# Tuning an antibody against a Prauserella repeat protein

Target, a putative repeat protein (TIGR04042 family) from Prauserella, possibly a single domain of it: MPEVYFHVRWPDGVSRRFYSPSTVIEEHLRTGGRYRIGDFLERTRAALVVASERVAAVHGFPCGRAAATVVALDDLATDLPADAAVLVERFDR

Starting antibody Fv, heavy and light variable domains: VH: QVQLVQSGAEVKKPGASVKVSCKASGFKKNEGRIHWVRQAPGQRLEWMGWIYMLFPVAIYDAKFQGRVTITRDTSASTAYMELSSLRSEDTAVYYCARRKDLNYRLEVWGQGTLVTVSS VL: DIVMTQSPDSLAVSLGERATINCKSSQSLLSSGGGKFRVAWYQQKPGQPPKLLIYWDSTRASGVPDRFSGSGSGTDFTLTISSLQAEDVAVYYCKQRKGYNTFGGGTKVEIK

Predicted complex (target, then binder):
Amino acid sequence: MPEVYFHVRWPDGVSRRFYSPSTVIEEHLRTGGRYRIGDFLERTRAALVVASERVAAVHGFPCGRAAATVVALDDLATDLPADAAVLVERFDR
Amino acid sequence: QVQLVQSGAEVKKPGASVKVSCKASGFKKNEGRIHWVRQAPGQRLEWMGWIYMLFPVAIYDAKFQGRVTITRDTSASTAYMELSSLRSEDTAVYYCARRKDLNYRLEVWGQGTLVTVSS
Amino acid sequence: DIVMTQSPDSLAVSLGERATINCKSSQSLLSSGGGKFRVAWYQQKPGQPPKLLIYWDSTRASGVPDRFSGSGSGTDFTLTISSLQAEDVAVYYCKQRKGYNTFGGGTKVEIK
């Protein structure tokens, strides 16, 4: 499966790179898109569930790296206020 | 009103298994993690593991690896913790817990389930 | 594994006086992004589940009185009750969440 990385600028100005095991994430996030943190998490979780299911269909078990991405995003969002937003900067391989 | 409601107290013999349920209600989505924490009489809180309700991933503390299985039924908004090969030292109150919103803190706790293991 | 060590195991404090509870982690709990530490404090009364007081080392949870404060850095953390009230009699636990989750051994606070 083609892996993809998505780069996201957080409200503190720091850009971070996150892993997806498939390009499905590009159907949920747009380059240059600004998303409220709740909406962003909902979009990324939906995409990563699908991506993990595709990995499981091939390998017989869910993608651990997809789960790690979900955990990392949750951890980073913990201190953000409800109205905080993030900026999707780009995708790469 | 957000809450976690657990199954009732259980009495078990050594060597048996126990399965405790934890039903979530009043939460907007089945997102986030359900954690399991136990407390033996007079002892510290002991984290056992967690499961994502939306994602098929469970993580266990090494002390429980091989004896504990955490599962979920997403349609019922319910998590389960099963502990096998019970010993008297497994006598404890078993809690489930999760965060109230997007914050990564255990703010919502179930009422606890007393599991007593005695011969 | 990150070990959390609390001290003291118990303490008795006169009403209106200051109670201080310490917690030490075996590793730094510094978060990667915010200059905050991944430690929380919980209060537990008999027959009840724990109640969150402080998260991110020093941030009070909603509805927690101002007399509760958290501080510390690196591996050393403190919960302070500035003026002990009768309703503050409980066991207090620190918890880390940098790796998995680990609770401290607890500190029983009593009125002297």

The site was largely helical. In the starting model, heavy CDR-H2 covered a mostly nonpolar target surface including L48, V49, A67, V70 and V71, while residues from both chains met the target's acidic D74, D75 and D79.

Antibody residues are labelled heavy or light and numbered sequentially along each chain; unlabelled residues belong to the target. Each round mutated the working design, the best so far. All structures and binding effects here were inferred by computation, not observed.

## Round 1: heavy 52 and 99

Y to S at heavy position 52, with R to Q at heavy position 99, reduced predicted binding. Heavy Y52 had rested on V70 and V71 and hydrogen-bonded to D74, while heavy R99 had sat near the like-charged R45. The mutant could not be placed reliably, so the cause remained unclear.

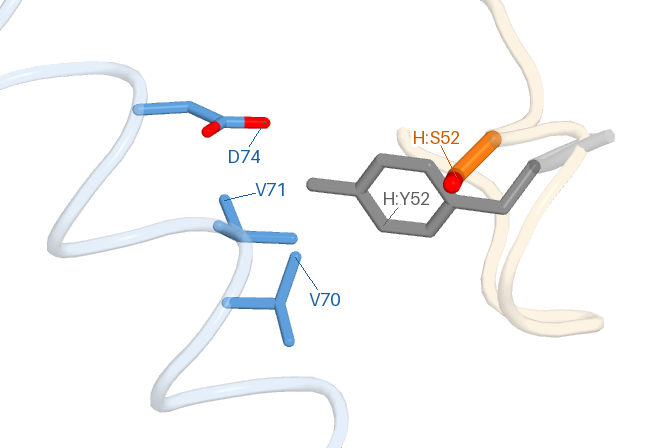
Heavy Y52S near V70, V71 and D74, with the old side chain gray, the new one orange and target residues blue. Throughout, dashed lines are the polar contacts of just the one model drawn; the discussion ignores those that don't recur across predictions.

## Round 2: heavy 52 and 55

With Y to N at heavy position 52 and F to W at heavy position 55, predicted binding was reduced. Heavy F55 had lain against L48, V49, S52, A66, A67 and V70. Tryptophan may have crowded that surface, but the pose was too uncertain to tell.

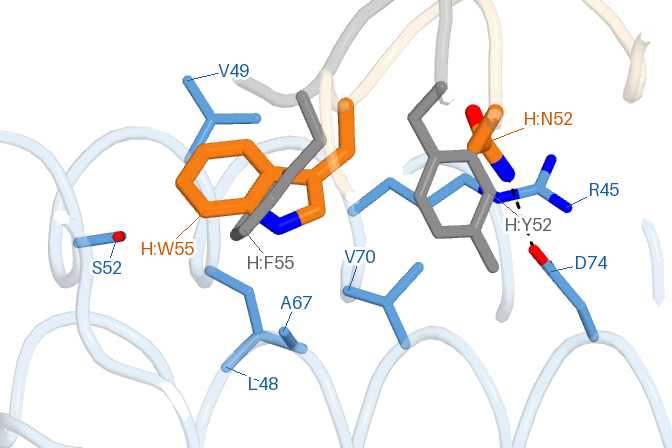
Heavy Y52N and F55W near L48, V49, A67, V70 and D74.

## Round 3: light 32

S to G at light position 32 left predicted binding unchanged. Serine had only grazed L76, and glycine only grazed R16. Although light S31 gained a hydrogen bond to D79, the starting antibody remained the working design.

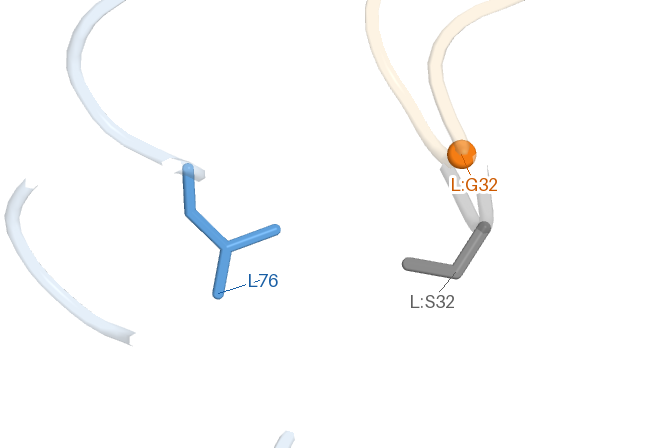
Light S32G beside L76.

## Round 4: light 33

G to L at light position 33 improved predicted binding and was kept. Glycine, in CDR-L1, had hardly reached D12 and R16; leucine settled against D12, L76 and L80, probably burying nonpolar surface. Elsewhere, heavy R33 gained a salt bridge to D74 and light R97 one to D79, while CDR-H2 lost some packing.

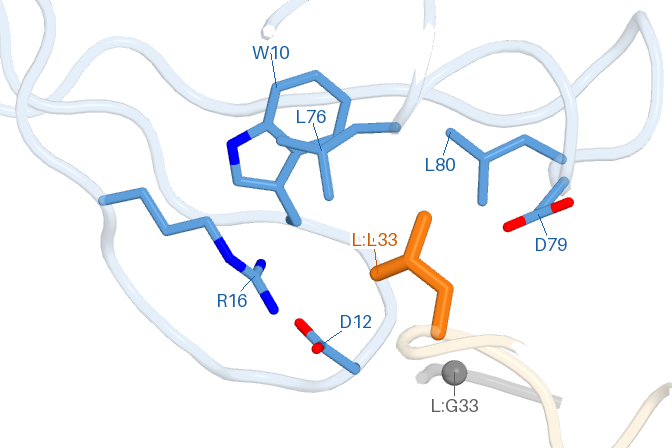
Light G33L among W10, D12, L76 and L80, with the old binder overlaid on the new pose.

## Round 5: light 31 and 97

S to V at light position 31 and R to L at light position 97 together reduced predicted binding. Light S31 had hydrogen-bonded to D79, and light R97 had bonded to T78 and paired with D79's charge. Neither nonpolar replacement could do this, though their separate costs were unknown.

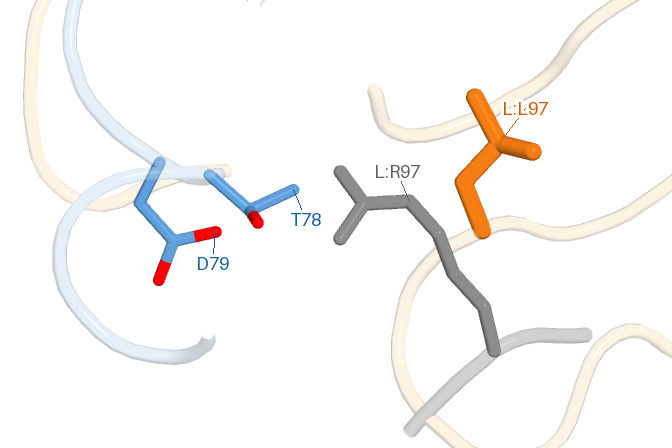
Light R97L near T78 and D79.

## Round 6: heavy 52 and 55

After Y to H at heavy position 52 and F to M at heavy position 55, predicted binding improved, and both were carried forward. Histidine preserved the contact with V70 and the hydrogen bond to D74. Flexible methionine covered V49, A66, A67 and V70, giving up L48. Heavy W50, L54 and P56 gained packing on V71, R45 and P62 respectively, suggesting that the pair let the loop seat better.

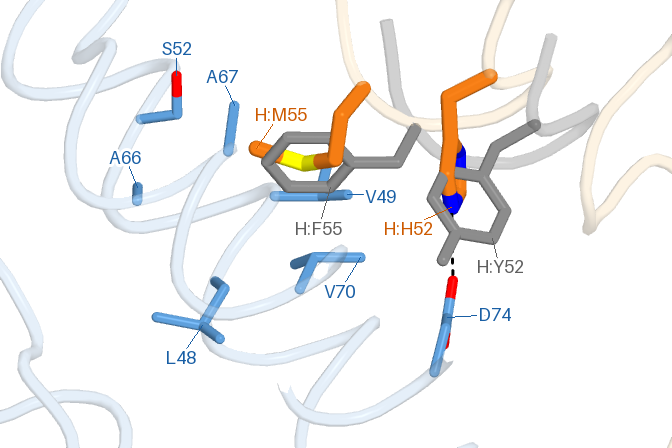
Heavy Y52H and F55M near V49, A66, A67, V70 and D74.

## Round 7: heavy 29

K to R at heavy position 29 made no appreciable difference to predicted binding and was not kept. Lysine's salt bridge with E42 gave way to a glancing contact, so that bridge apparently contributed little.

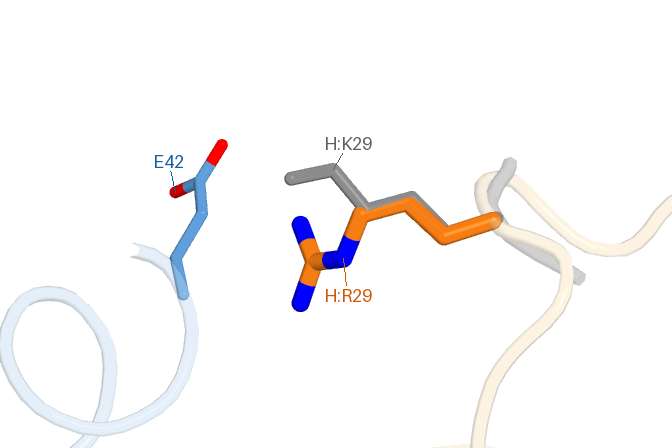
Heavy K29R beside E42.

## Round 8: light 34

G to S at light position 34 improved predicted binding and joined the working design. Glycine had made no lasting contact, whereas serine hydrogen-bonded to the backbone of D79, a plausible source of the gain. Nearby hydrogen bonds shifted too: heavy R99 gained one to T78 and light S31 one to D79, while light R38 and R97 lost theirs to D75 and T78 respectively.

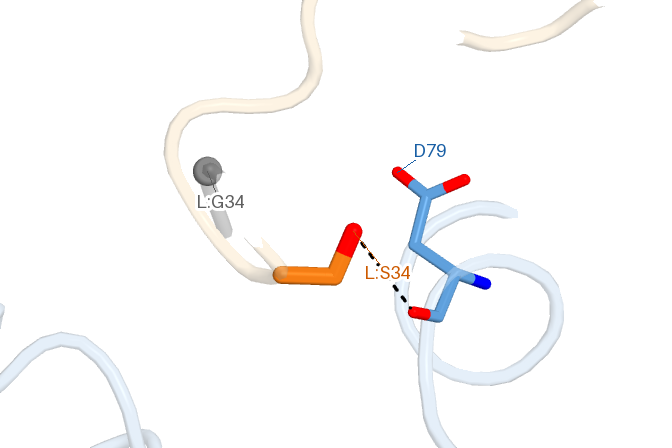
Light G34S beside D79, with the old binder overlaid on the new pose.

## Round 9: heavy 52

Reverting H to Y at heavy position 52 reduced predicted binding. Tyrosine still touched V70 but hydrogen-bonded to R45 instead of D74, and heavy R33 traded its bond to the V71 backbone for a salt bridge with D74. Alongside heavy M55, the smaller ring seemed better placed, so histidine stayed.

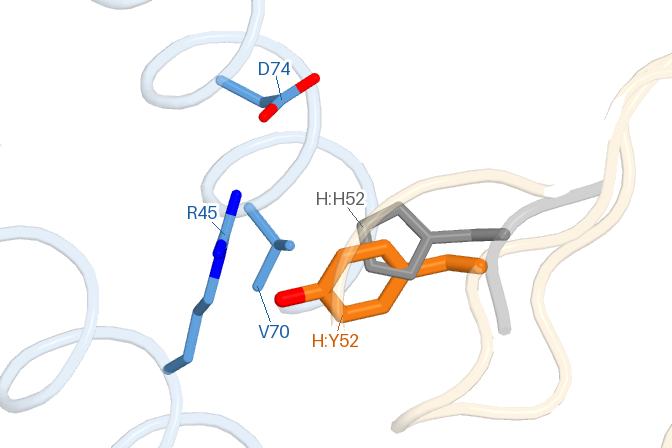
Heavy H52Y near R45, V70 and D74.

## Round 10: heavy 102

L to F at heavy position 102 improved predicted binding and was adopted. Leucine, in CDR-H3, had packed only against L41. Phenylalanine also reached I37, G38, A77 and A82, probably because its broad ring filled more of this nonpolar patch.

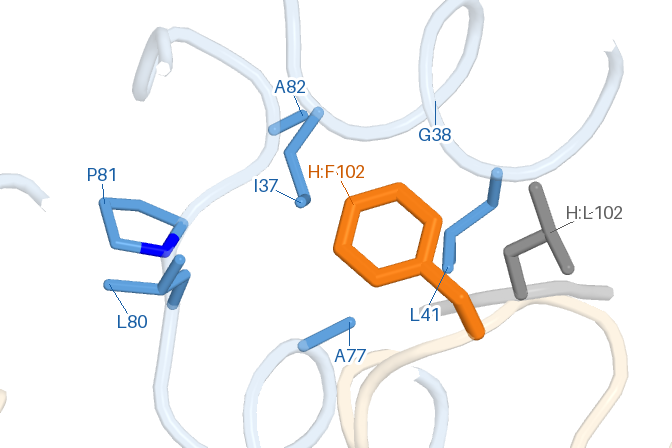
Heavy L102F among I37, G38, L41, A77 and A82.

## Round 11: heavy 33 and 99

Combining R to Y at heavy position 33 with R to N at heavy position 99 reduced predicted binding. Heavy R33 had bonded to the V71 backbone and formed a salt bridge with D75; tyrosine bonded to D74 instead. Asparagine lost heavy R99's hydrogen bond to T78. Light R38 picked up D75, but this apparently did not compensate for removing both arginines.

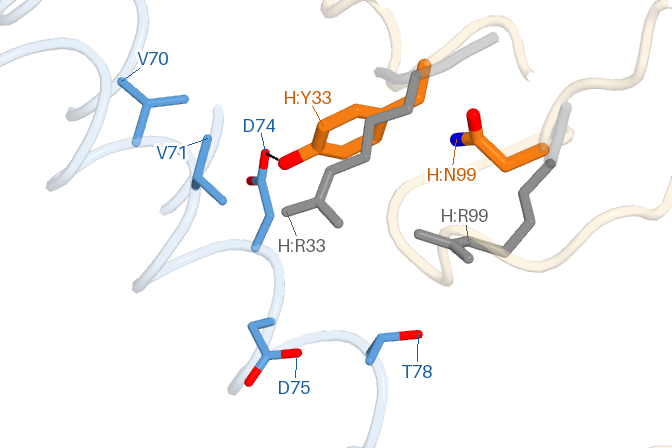
Heavy R33Y and R99N near V71, D74, D75 and T78.

## Round 12: light 33

L to F at light position 33 sharply reduced predicted binding. Leucine had nestled among W10, D12, L76 and L80. Phenylalanine left W10 and L76 for R16 and D79, and neighbouring hydrogen bonds to T78 and D79 disappeared. This recess seemed to fit leucine but not a larger, rigid ring.

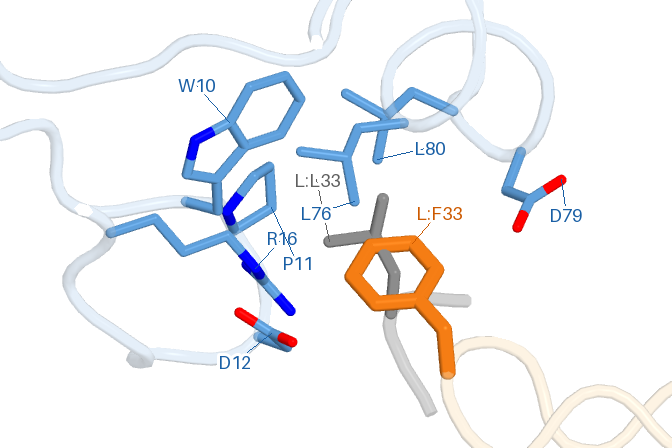
Light L33F near W10, D12, R16, L76, D79 and L80.

## Round 13: light 32

With S to R at light position 32, predicted binding held steady, and serine stayed. Serine had skimmed D12 and R16, and arginine merely brushed D12 without forming a salt bridge. As with glycine earlier, the side chain here seemed to matter little.

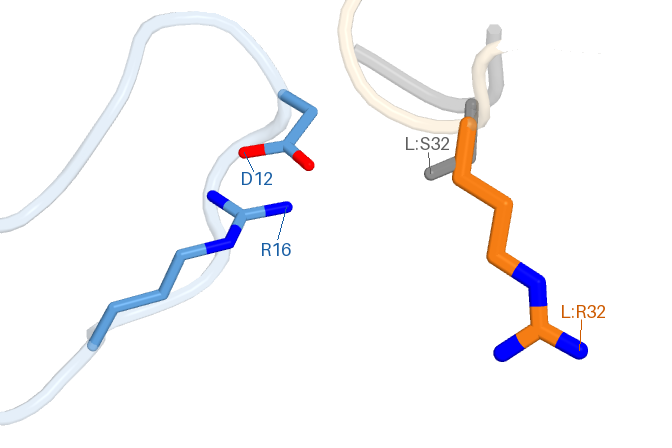
Light S32R near D12 and R16.

## Round 14: heavy 104

Y to G at heavy position 104 left predicted binding essentially unchanged and was not adopted. Tyrosine had by then only a faint contact with T78, and glycine had no lasting one. A new hydrogen bond from the heavy F102 backbone to T78 may have offset any loss.

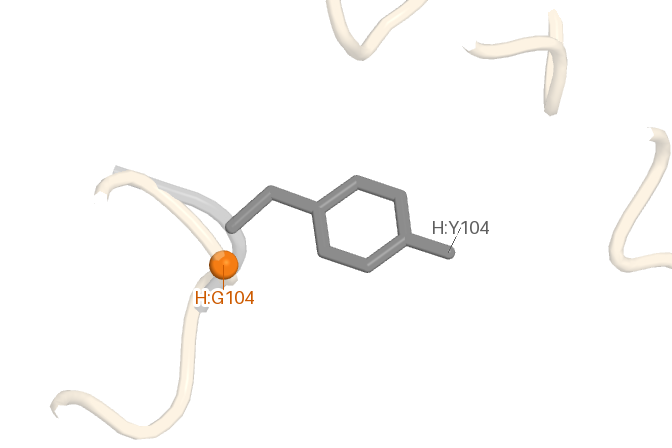
Heavy Y104G, with no target residue close enough to draw.

## Round 15: heavy 107 and light 101

E to A at heavy position 107, paired with N to H at light position 101, reduced predicted binding. Neither position held a stable target contact before or after, so direct contacts did not explain the result. Heavy R99 came close to the like-charged R45, hinting at an indirect effect.

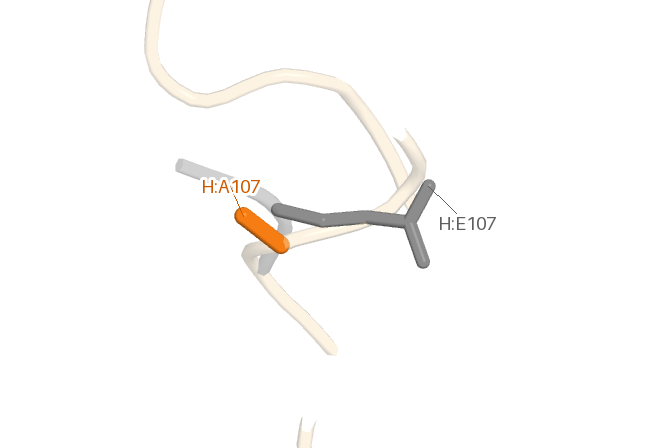
Heavy E107A, with no target residue close enough to draw.

## Round 16: heavy 57 and light 38

V to A at heavy position 57 and R to D at light position 38 greatly reduced predicted binding. Heavy 57 only grazed A67 and V71 either way. At light 38, a salt bridge with D79 became an encounter between negative charges, the likelier cause, although neither mutation was tested alone.

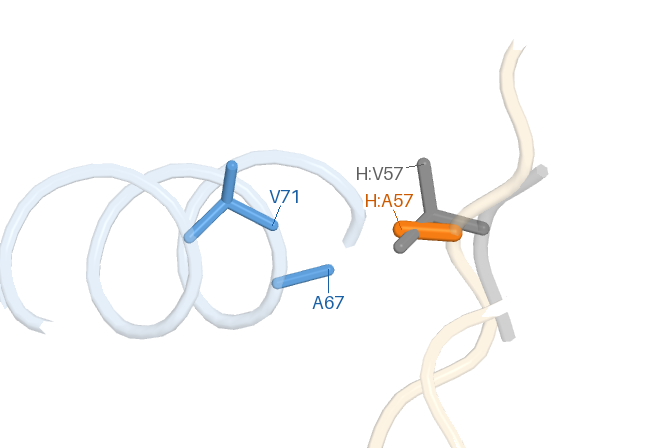
Heavy V57A near A67 and V71.

## Round 17: light 31

S to L at light position 31 reduced predicted binding steeply. Leucine pressed against D79 but could not replace serine's hydrogen bond, and light L33, W56 and R97 each lost some packing. Together with the valine in round 5, this suggested a need for a small polar side chain.

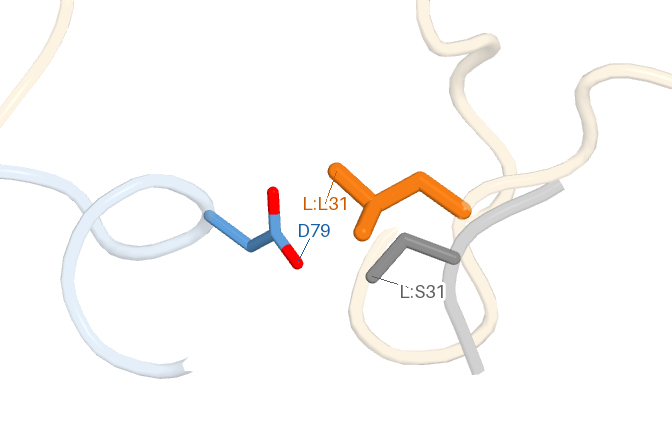
Light S31L beside D79.

## What the predictions favor

The best design overall came from round 10: VH: QVQLVQSGAEVKKPGASVKVSCKASGFKKNEGRIHWVRQAPGQRLEWMGWIHMLMPVAIYDAKFQGRVTITRDTSASTAYMELSSLRSEDTAVYYCARRKDFNYRLEVWGQGTLVTVSS VL: DIVMTQSPDSLAVSLGERATINCKSSQSLLSSLSGKFRVAWYQQKPGQPPKLLIYWDSTRASGVPDRFSGSGSGTDFTLTISSLQAEDVAVYYCKQRKGYNTFGGGTKVEIK

It carried heavy Y52H, F55M and L102F with light G33L and G34S. Its modelled interface was confident, and its predicted binding was greatly improved over the start.

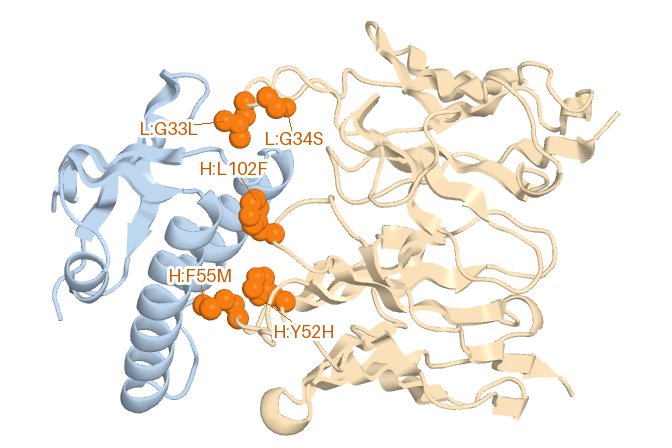
The final complex, with the target pale blue, the binder pale orange and side chains differing from the start as orange spheres.

The predictions favored nonpolar side chains matched to each patch: phenylalanine at heavy 102 against I37, L41 and A77, and leucine at light 33 among W10, L76 and L80. Methionine at heavy 55 covered V49, A67 and V70, though it was only tested alongside histidine at heavy 52, which bonded to D74.

Around D75, T78 and D79, the models favored hydrogen-bond donors and positive charge: serines at light 31 and 34, and arginines at heavy 33 and 99 and light 38 and 97, although those arginines were only changed in paired mutations. Light W56 added packing from D79 to P81. Light 32, heavy 29 and heavy 104 tolerated the changes tried.

The choices to avoid, by these predictions, were phenylalanine at light 33, tyrosine at heavy 52 alongside heavy M55, and nonpolar or acidic replacements for the serine and arginines facing D79.